# A nanobody against Helicobacter BioV

Target, the pimelyl-ACP methyl ester esterase BioV: MRFFSGFGFVNESVLFEEWLLKGAYDVSGFSMGAIKAIEYAYNEILQQRRINSLLLFSPCMLAHKSLAFKRLQLSSFQKDPQSYMDNFYQEVGLSAQLERFKKEGSLEELEFLLNYKYSDSIIRLLLEKGVKIEVFIGLKDKITDIQALLEFFMPLVQVWQFKDCNHLLQKS

Starting nanobody (VHH): QVQLVESGGGLVRTGGSLRLSCAASGSGPKNLRMKWYRQAPGLQREWIATIFSEGLTLYASSVEGRFTGSRENEETVYLYLNNLEPEDTAVYYCEVPDRREGKSYWGQGTQVTVSS

A model of the two together, with the target as the first chain:
């Protein structure tokens, strides 16, 4: 099993263990890590290697946000990374019990997640090659654009929606 | 299918302590995430703790600092109830969710009664 961590997180895969698959060809990712998991699976499939499943937890979708919004995020991070991360964790809904999973993000990671455009053709290719794809979304998630995620993923794959869950798929 | 058995309930005085256990058996996934709930008379079941496979435990705010969860092995978890209050009187249940089959496995419950 290969797991890709989210922006600002490390070792958090245990939080999703209810859903995780443990096979050598099972791939998953959380938040920014969902993007990395898609790209990893795509690259493996292009090289004619096997991927069995792709599990995407709270994918981060922000590329459609205004240039002004993106510039504010990047400038705020550059000015004071610690304060930016503190606000980020508050918006995630990170409880004190989960602080062990914190890892300060980088400007490069933030720029990547703010500008990543999901490709319907990549998802369709993965499905064509037999990859089983599932997406997991908390409806109380304040980090990503839930409506944009649903509009993109619902026509393509199975999407699990959790009414009372935040970005970490925890009840707040 | 997984079968769950809770034990360790009883009658204690305010300020007392108990250890509850939940033992899983049968055929099915190993190393299961196990959740503790309680239900007081006339109330809905309340989530109180989640014990993950690696031993991480999350608590509801109502019990944080007083209750401690631990995992003994793949099949057995404990819930230590400390500084018990009359409001903790309830039937305590463990649950293993199986969301891929669209169901949950529940134990029979164990009664905890806290006298004033």
């Amino acid at each position: 099993m290969r797991f890709f961590s989210g922006f600002g997180f490390v070792n958090e895969s245990v939080l999703f263990e209810e859903w995780l698959l443990k096979g050598a060809y099972d791939v998953s990712g959380f938040s920014m890590g969902a993007i990395k998991a898609i790209e990893y699976a795509y690259n493996e499939i292009l090289q004619q290697r096997r991927i069995n499943s792709l599990l995407l937890f709270s994918p981060c979708m922000l590329a459609h946000k205004s240039l002004a919004f993106k510039r504010l995020q990047l400038s705020s991070f550059q000015k004071d990374p610690q304060s930016y991360m503190d606000n980020f964790y508050q918006e995630v809904g990170l409880s004190a019990q989960l602080e062990r999973f914190k890892k300060e993000g980088s400007l490069e990671e933030l720029e990547f997640l703010l500008n990543y455009k999901y490709s319907d053709s990549i998802i369709r290719l993965l499905l064509e090659k037999g990859v089983k794809i599932e997406v997991f979304i908390g409806l109380k998630d304040k980090i990503t654009d839930i409506q944009a995620l649903l509009e993109f993923f619902m026509p393509l794959v199975q999407v699990w929606q959790f009414k009372d869950c935040n970005h970490l798929l925890q009840k707040s | 299918q997984v079968q769950l058995v809770e034990s360790g309930g009883g009658l204690v005085r305010t300020g007392g302590s108990l250890r509850l256990s939940c033992a899983a058996s049968g055929s099915g996934p190993k190393n299961l995430r196990m959740k503790w709930y309680r239900q007081a008379p006339g109330l809905q079941r309340e989530w109180i703790a989640t014990i993950f496979s690696e031993g991480l435990t999350l608590y509801a705010s109502s019990v944080e600092g007083r209750f401690t969860g631990s995992r003994e092995n793949e099949e057995t978890v404990y819930l230590y109830l400390n500084n018990l209050e009359p409001e903790d009187t309830a039937v305590y249940y463990c649950e293993v969710p199986d969301r891929r089959e669209g169901k949950s496995y529940w134990g029979q419950g164990t009664q905890v009664t806290v006298s004033s």

The site centers on target residues 14 to 22, where the hydrophobic Val14 and Leu15 lead from a helix into a loop bearing Glu17, Glu18 and Trp19. The nanobody's CDR2 covers the start of this stretch and a second target helix, at Gln97, Leu98, Arg100 and Phe101. CDR1 and CDR3 meet the acidic loop, and CDR3 also reaches target Glu134 on a strand.

Numbering runs sequentially along each chain and follows no antibody scheme. All structures and binding effects here are computed, and none of the nanobodies has been made or assayed. Each mutant is built from and compared with the parent sequence, meaning the best design so far.

## CDR2 and the CDR3 arginines

The first mutant has lysine in place of Ser53, leucine in place of Glu54 and tryptophan in place of Leu56. The serine hydrogen-bonds to target Glu17, the glutamate rests on target Val14, and Leu56 lies against target Arg100 and Phe101. Predicted binding is greatly reduced, and no reliable complex emerges. Three changes to one loop, two of them adding bulk, may spoil its fit.

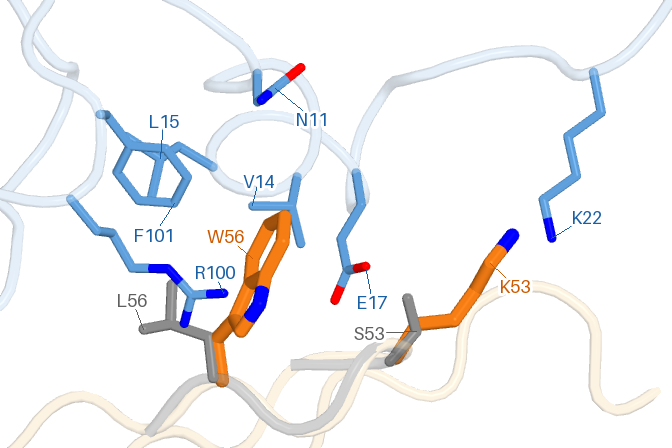
Lysine in place of Ser53 and tryptophan in place of Leu56 are laid onto the parent pose near target Glu17, Arg100 and Phe101, with old side chains gray, new ones orange and target residues blue. Each close-up shows one of several predicted models, with close polar atoms joined by dashes; the text follows the consensus of the predictions, so the two can differ.

Tyrosine in place of Phe52 adds a hydroxyl to a ring that sits against target Val14, Leu15 and Glu17. The edit is predicted to improve binding and is carried forward. The ring keeps the same partners, while binder Arg33 and Pro97 stop packing against target Glu18. These contacts do not explain the gain.

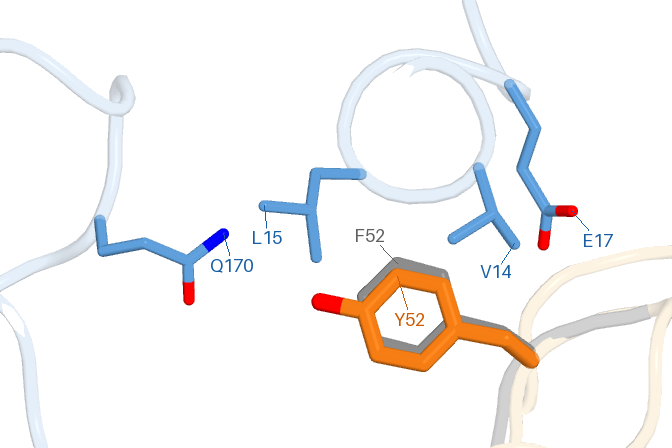
Tyrosine in place of Phe52 is shown with target Val14, Leu15, Glu17 and Gln170.

The next mutant has asparagine in place of Thr57, which grazes target Gln97, and phenylalanine in place of binder Arg100, which lies on target Trp19, hydrogen-bonds to its backbone and forms a salt bridge with target Glu134. Predicted binding is about the same, so the parent sequence stays. Asn57 still grazes its neighbor, Phe100 finds no lasting partner, and binder Arg99 lets go of target Glu18. Binder Arg33 gains contacts with target Glu17 and Glu18, which may compensate.

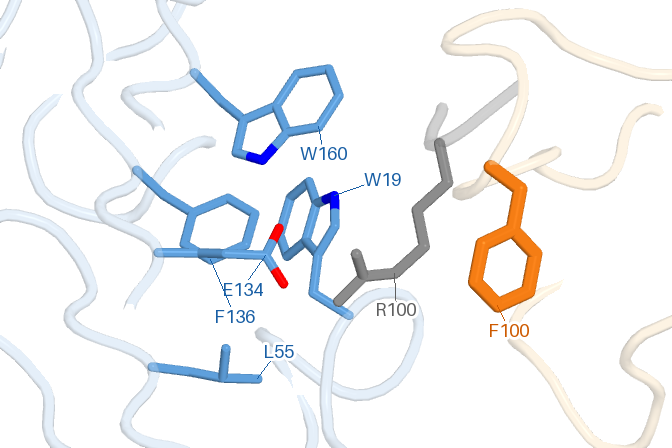
Phenylalanine in place of binder Arg100 is shown with target Trp19, Glu134 and Trp160.

Lysine in place of Tyr52 comes with valine in place of Leu56 and threonine in place of Arg99. The tyrosine covers target Val14, Leu15 and Glu17, and the leucine meets target Arg100 and Phe101. The arginine touches target Glu18, Trp19 and Phe162, pairing its charge with the glutamate. These edits are predicted to impair binding severely, and the nanobody cannot be placed with confidence. Lost packing in two loops at once is a plausible cause.

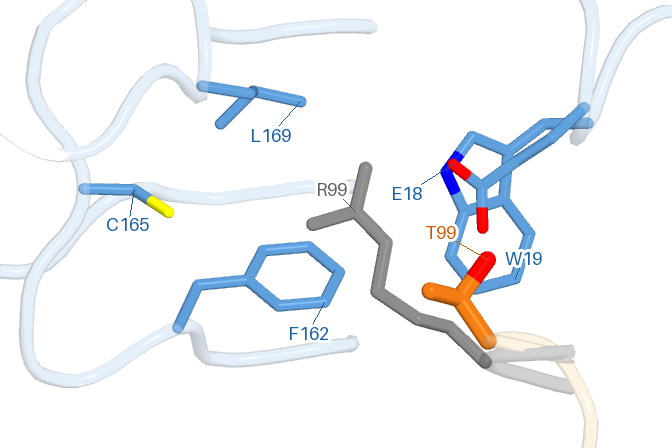
Threonine in place of Arg99 is laid onto the parent pose near target Glu18, Trp19 and Phe162.

Aspartate in place of Glu54 shortens an acidic side chain that touches target Val14. Predicted binding is essentially unchanged, and the edit is not kept. Asp54 retains that contact and adds a salt bridge to target Arg100, perhaps too exposed to water to be worth much.

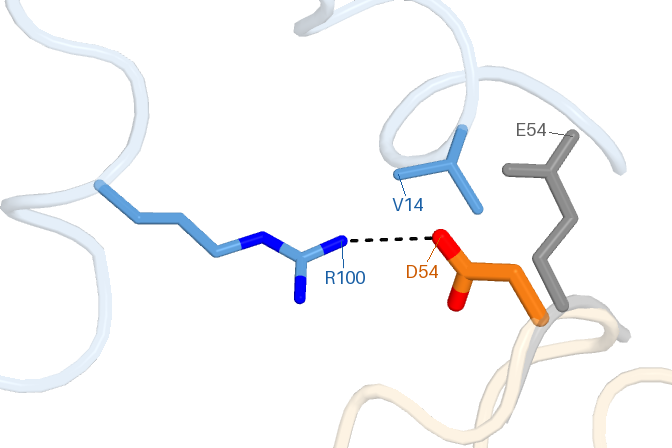
Aspartate in place of Glu54 is shown with target Val14 and Arg100.

## Around the acidic loop and target Leu98

One mutant combines valine in place of Arg33, a salt-bridge partner of target Glu18, with arginine in place of Gly102, which has no stable target contact. Predicted binding is improved, and both edits join the parent sequence. Val33 fits against target Glu17 and Glu18, and binder Lys35 now pairs with Glu18 while binder Arg99 ceases to. Arg102 hydrogen-bonds to target Gln158 and lies against target Trp160. The gain could come from the rearrangement around the glutamate, the longer reach of CDR3, or both.

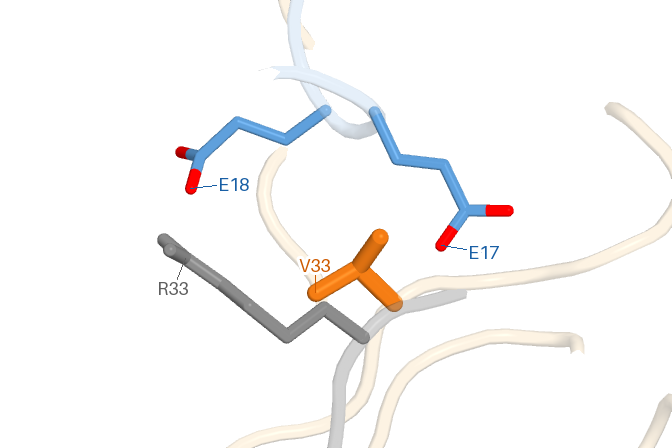
Valine in place of Arg33 is shown with target Glu17 and Glu18.

Valine in place of Asn31 alters a CDR1 residue that only brushes target Glu17 and Lys22. It makes little difference to predicted binding and is dropped. Val31 has no persistent contact, although binder Leu32 settles against target Glu17. Position 31 appears to be peripheral.

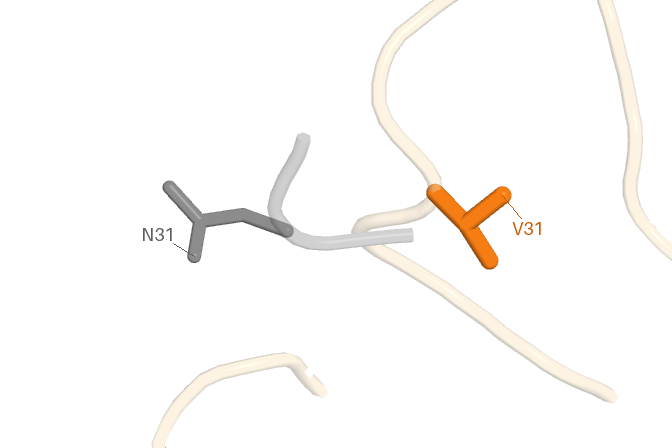
Valine in place of Asn31 is shown with the parent laid onto the new pose and no target residue near enough to draw.

Glutamine in place of Leu58 puts a polar group where CDR2 leans on target Gln97 and Leu98. This is predicted to impair binding, so leucine stays. Gln58 still touches target Leu98 and hydrogen-bonds to target Gln170, and binder Glu64 bonds to target Gln97. However, position 58 no longer packs against Gln97, and binder Leu56 leaves target Val14. The new hydrogen bonds probably fail to repay the lost packing and the cost of stripping water from an amide.

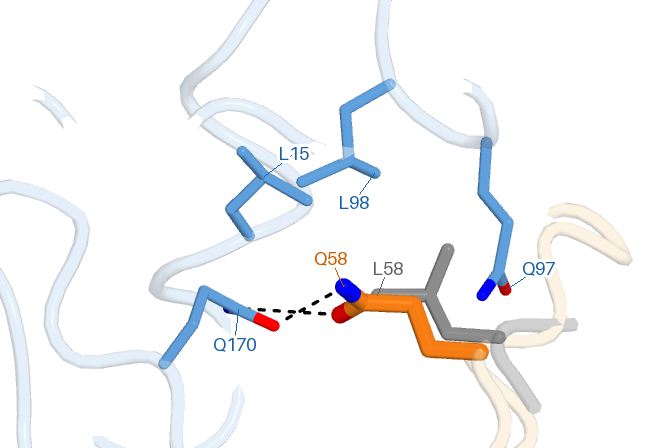
Glutamine in place of Leu58 is shown with target Leu15, Gln97, Leu98 and Gln170.

Valine in place of Asn31 returns, now with phenylalanine in place of Met34 and glycine in place of binder Arg100. The asparagine skims target Glu17 and Lys22, the methionine has no regular target partner, and the arginine by now only grazes target Leu21. Predicted binding holds level, and the parent sequence is retained. Val31 touches target Glu17, while Phe34 and Gly100 make no lasting contact, suggesting that these side chains contribute little.

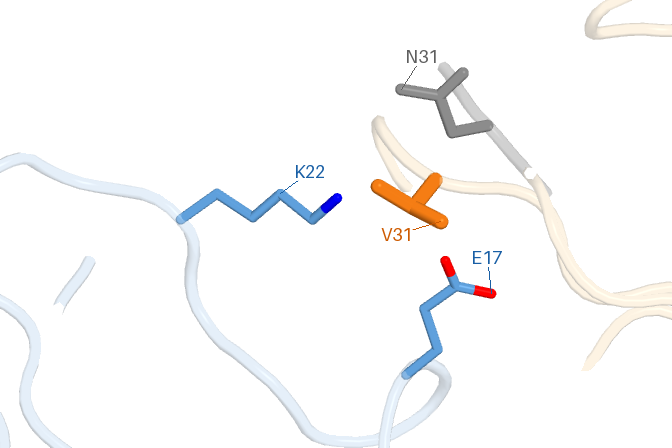
Valine in place of Asn31 is shown with target Glu17 and Lys22.

A related mutant has isoleucine in place of Asn31, arginine in place of Pro97 and glycine in place of binder Arg100. Of the old residues, only the proline makes more than glancing contact, against target Glu18. Predicted binding is about unchanged, and nothing is carried forward. Arg97 forms a salt bridge with that glutamate, while Ile31 and Gly100 stay off the target. Binder Tyr52, Arg99 and Arg102 gain hydrogen bonds, and the contacts leave it unclear why no benefit follows.

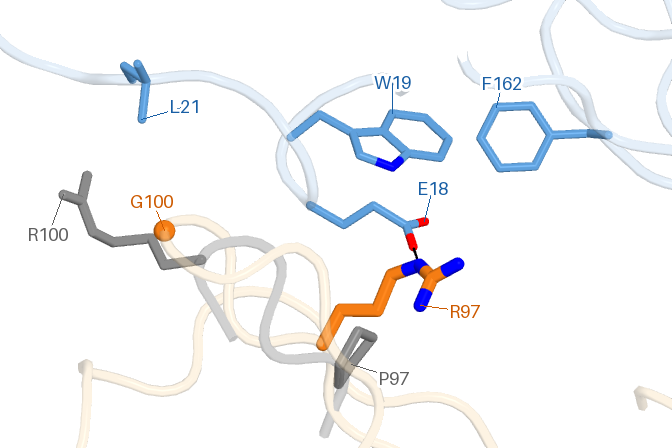
Arginine in place of Pro97 and glycine in place of binder Arg100 are shown with target Glu18, Trp19 and Leu21.

## The helical patch and the partners of target Glu18

Arginine in place of Val33 is combined with tyrosine in place of Leu56 and glutamine in place of Thr57. The valine contacts target Glu17 and Glu18, the leucine spans target Val14 and Phe101, and the threonine brushes target Gln97. Predicted binding falls sharply. Arg33 regains its salt bridge with target Glu18, and Gln57 remains marginal. Tyr56 lies against target Leu98, Arg100 and Phe101 and bonds to the backbone of target Gln97, but loses Val14. The ring may be too large for its site, or the arginine may undo part of the earlier gain.

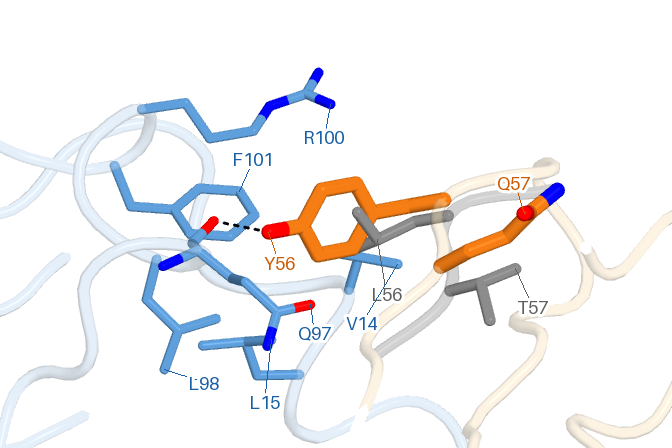
Tyrosine in place of Leu56 and glutamine in place of Thr57 are shown with target Val14, Gln97, Leu98 and Phe101.

Another mutant has glycine in place of Lys35, lysine in place of Arg99 and glutamate in place of Arg102. In the parent sequence, Lys35 pairs with target Glu18, Arg99 engages target Trp19 and Glu134, and Arg102 meets target Gln158 and Trp160. Predicted binding is reduced. Gly35 and Glu102 lose touch with the target, while Lys99 lies on target Trp19 and takes up the bridge to Glu18. Removing positive charge and adding an acid probably suits this acidic surface poorly.

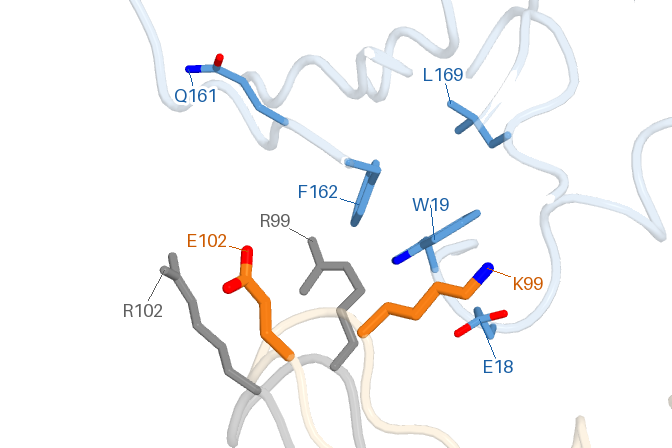
Lysine in place of Arg99 and glutamate in place of Arg102 appear near target Glu18, Trp19 and Phe162, with the parent laid onto the new pose.

Within CDR2, glycine in place of Tyr52 accompanies asparagine in place of both Ser53 and Tyr59. Tyr52 covers target Val14, Leu15 and Glu17, Ser53 hydrogen-bonds to that glutamate, and the Tyr59 backbone bonds to target Gln97. The combination is predicted to impair binding greatly and yields no dependable pose. Loss of the ring at 52 is a likely contributor, though its effect is not isolated.

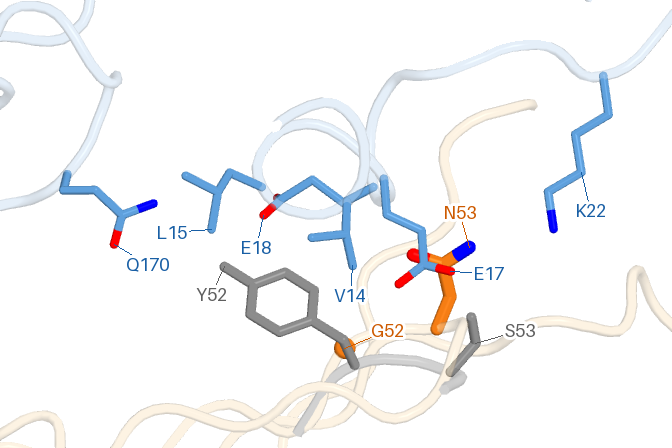
Glycine in place of Tyr52 and asparagine in place of Ser53 are laid onto the parent pose near target Val14, Leu15 and Glu17.

Leucine in place of Lys35 is a single edit to the residue that forms a salt bridge with target Glu18. Predicted binding is greatly reduced, and the modelled placement becomes uncertain. Leucine presumably leaves the glutamate without a countercharge. The earlier mutant with glycine here may suffer less because its Lys99 supplies one.

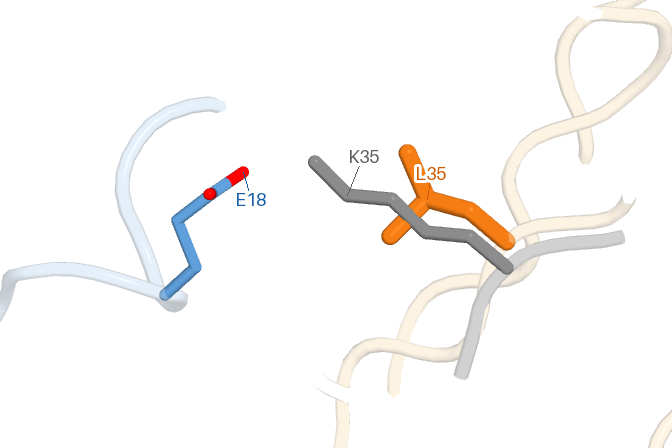
Leucine in place of Lys35 is shown with target Glu18.

## Polar contacts along the target loop

The next mutant has valine in place of Asn31, serine in place of Glu54 and arginine in place of Pro97. The asparagine skims target Glu17 and Lys22, Glu54 no longer has a steady partner, and the proline rests on target Glu18. Together the edits are predicted to improve binding, and all three enter the parent sequence. Val31 stays off the target, Ser54 grazes target Val14, and Arg97 forms a salt bridge with target Glu18. Binder Arg102 gains a bridge to target Glu134 and a hydrogen bond to the target Trp19 backbone. Val31 and Arg97 each occur in earlier neutral mutants, so the benefit may depend on adding a positive charge while also removing a negative one.

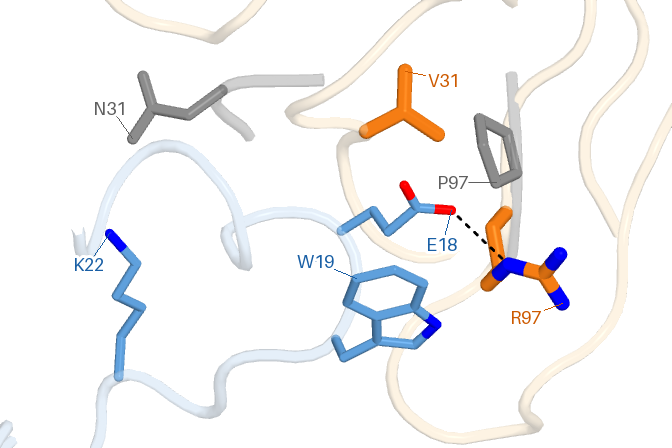
Arginine in place of Pro97 and valine in place of Asn31 are shown with target Glu18, Trp19 and Lys22.

Aspartate in place of Ser53 is paired with serine in place of Arg99. Ser53 bonds to target Glu17 through both backbone and side chain, while Arg99 touches target Glu18 and bonds to the backbone of target Leu20. Predicted binding is reduced. Asp53 keeps the backbone bond and pairs with target Lys22, but puts its negative charge beside Glu17. Ser99 touches target Glu18 and Trp19 without bonding to Leu20. Repulsion, the lost bonds or both could be responsible.

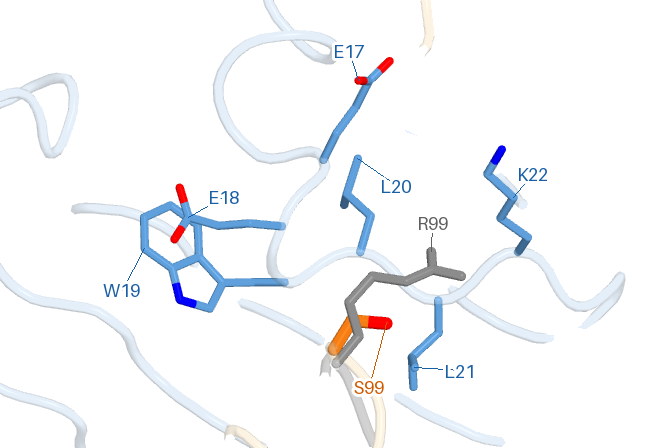
Serine in place of Arg99 is shown with the target loop from Glu17 to Lys22.

Threonine in place of Val33 comes with leucine in place of Tyr59. The valine sits against target Glu17 and Glu18, and the tyrosine's backbone bonds to target Gln97. The pair is predicted to impair binding. Thr33 hydrogen-bonds to target Glu17 and still touches Glu18, and Leu59 preserves the backbone bond. Elsewhere, binder Leu56 shifts from target Val14 to target Arg100, and binder Arg102 loses its links to target Trp19 and Glu134, so the cost may be indirect.

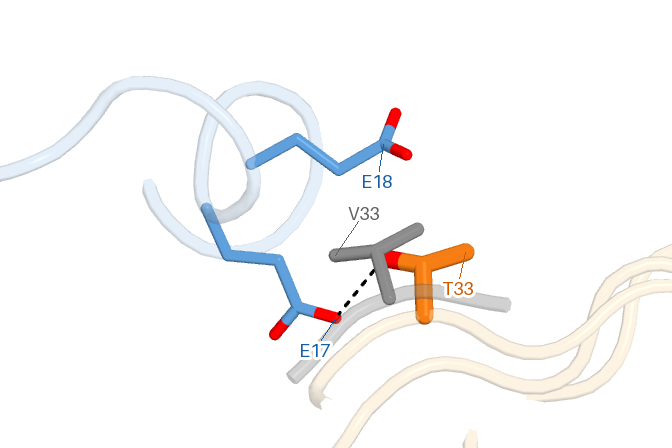
Threonine in place of Val33 is shown with target Glu17 and Glu18.

Histidine in place of Ser53 is combined with alanine in place of Arg97 and isoleucine in place of Arg102. The serine bonds to target Glu17, Arg97 pairs with target Glu18, and Arg102 engages target Trp19, Glu134 and Trp160. Predicted binding drops steeply. His53 keeps only the backbone bond, Ala97 hardly reaches target Glu18, and Ile102 has no stable contact. Losing both arginines' salt bridges along with the serine hydroxyl is the probable reason.

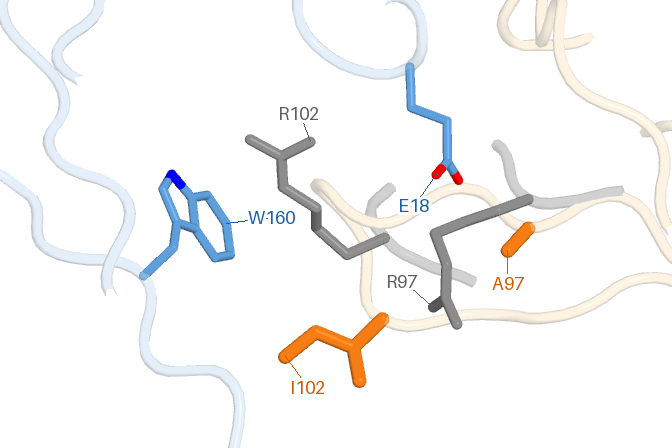
Isoleucine in place of Arg102 and alanine in place of Arg97 appear near target Glu18 and Trp160, with the parent laid onto the new pose.

## The interface as a whole

The best design carries Val31, Val33, Tyr52, Ser54, Arg97 and Arg102, and its predicted binding is greatly improved over the start. Its interface is modelled with confidence and includes a hydrogen bond from binder Tyr52 to target Gln170.

Final sequence: QVQLVESGGGLVRTGGSLRLSCAASGSGPKVLVMKWYRQAPGLQREWIATIYSSGLTLYASSVEGRFTGSRENEETVYLYLNNLEPEDTAVYYCEVRDRRERKSYWGQGTQVTVSS

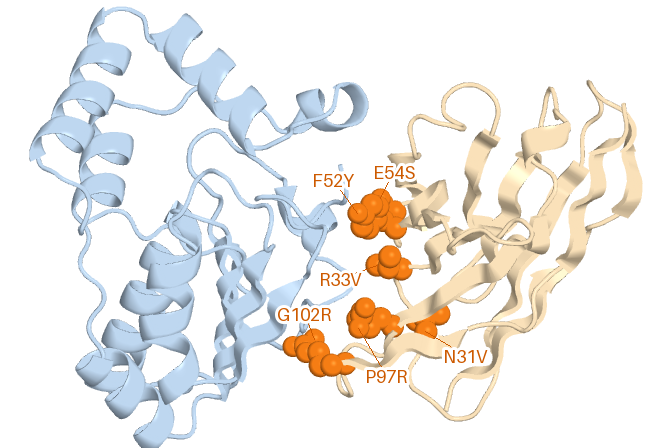
The whole final complex is shown with the target pale blue, the binder pale orange and the side chains that differ from the start as orange spheres.

The predictions favor positive side chains facing the target's acids: binder Lys35 and Arg97 at target Glu18, and binder Arg102 at target Glu134 and Trp160. Of these, only Lys35 is supported by a single edit. Along the target loop, the favored design also has a compact valine at binder position 33, a serine at 53 bonding to target Glu17, and an arginine at 99 reaching the target backbone.

Over the helices, the predictions favor hydrophobic packing from CDR2, with tyrosine at 52 on target Val14 and Leu15, leucine at 56 between target Val14 and Phe101, and leucine at 58 on target Gln97 and Leu98. Binder positions 31, 54 and 100 appear more tolerant.

The predictions argue most directly against leucine at binder position 35 and glutamine at 58. On the weaker evidence of combined edits, they also discourage removing the ring at 52, placing larger or charged residues at 53, putting bulky aromatics at 56, and stripping positive charge from 97, 99 and 102.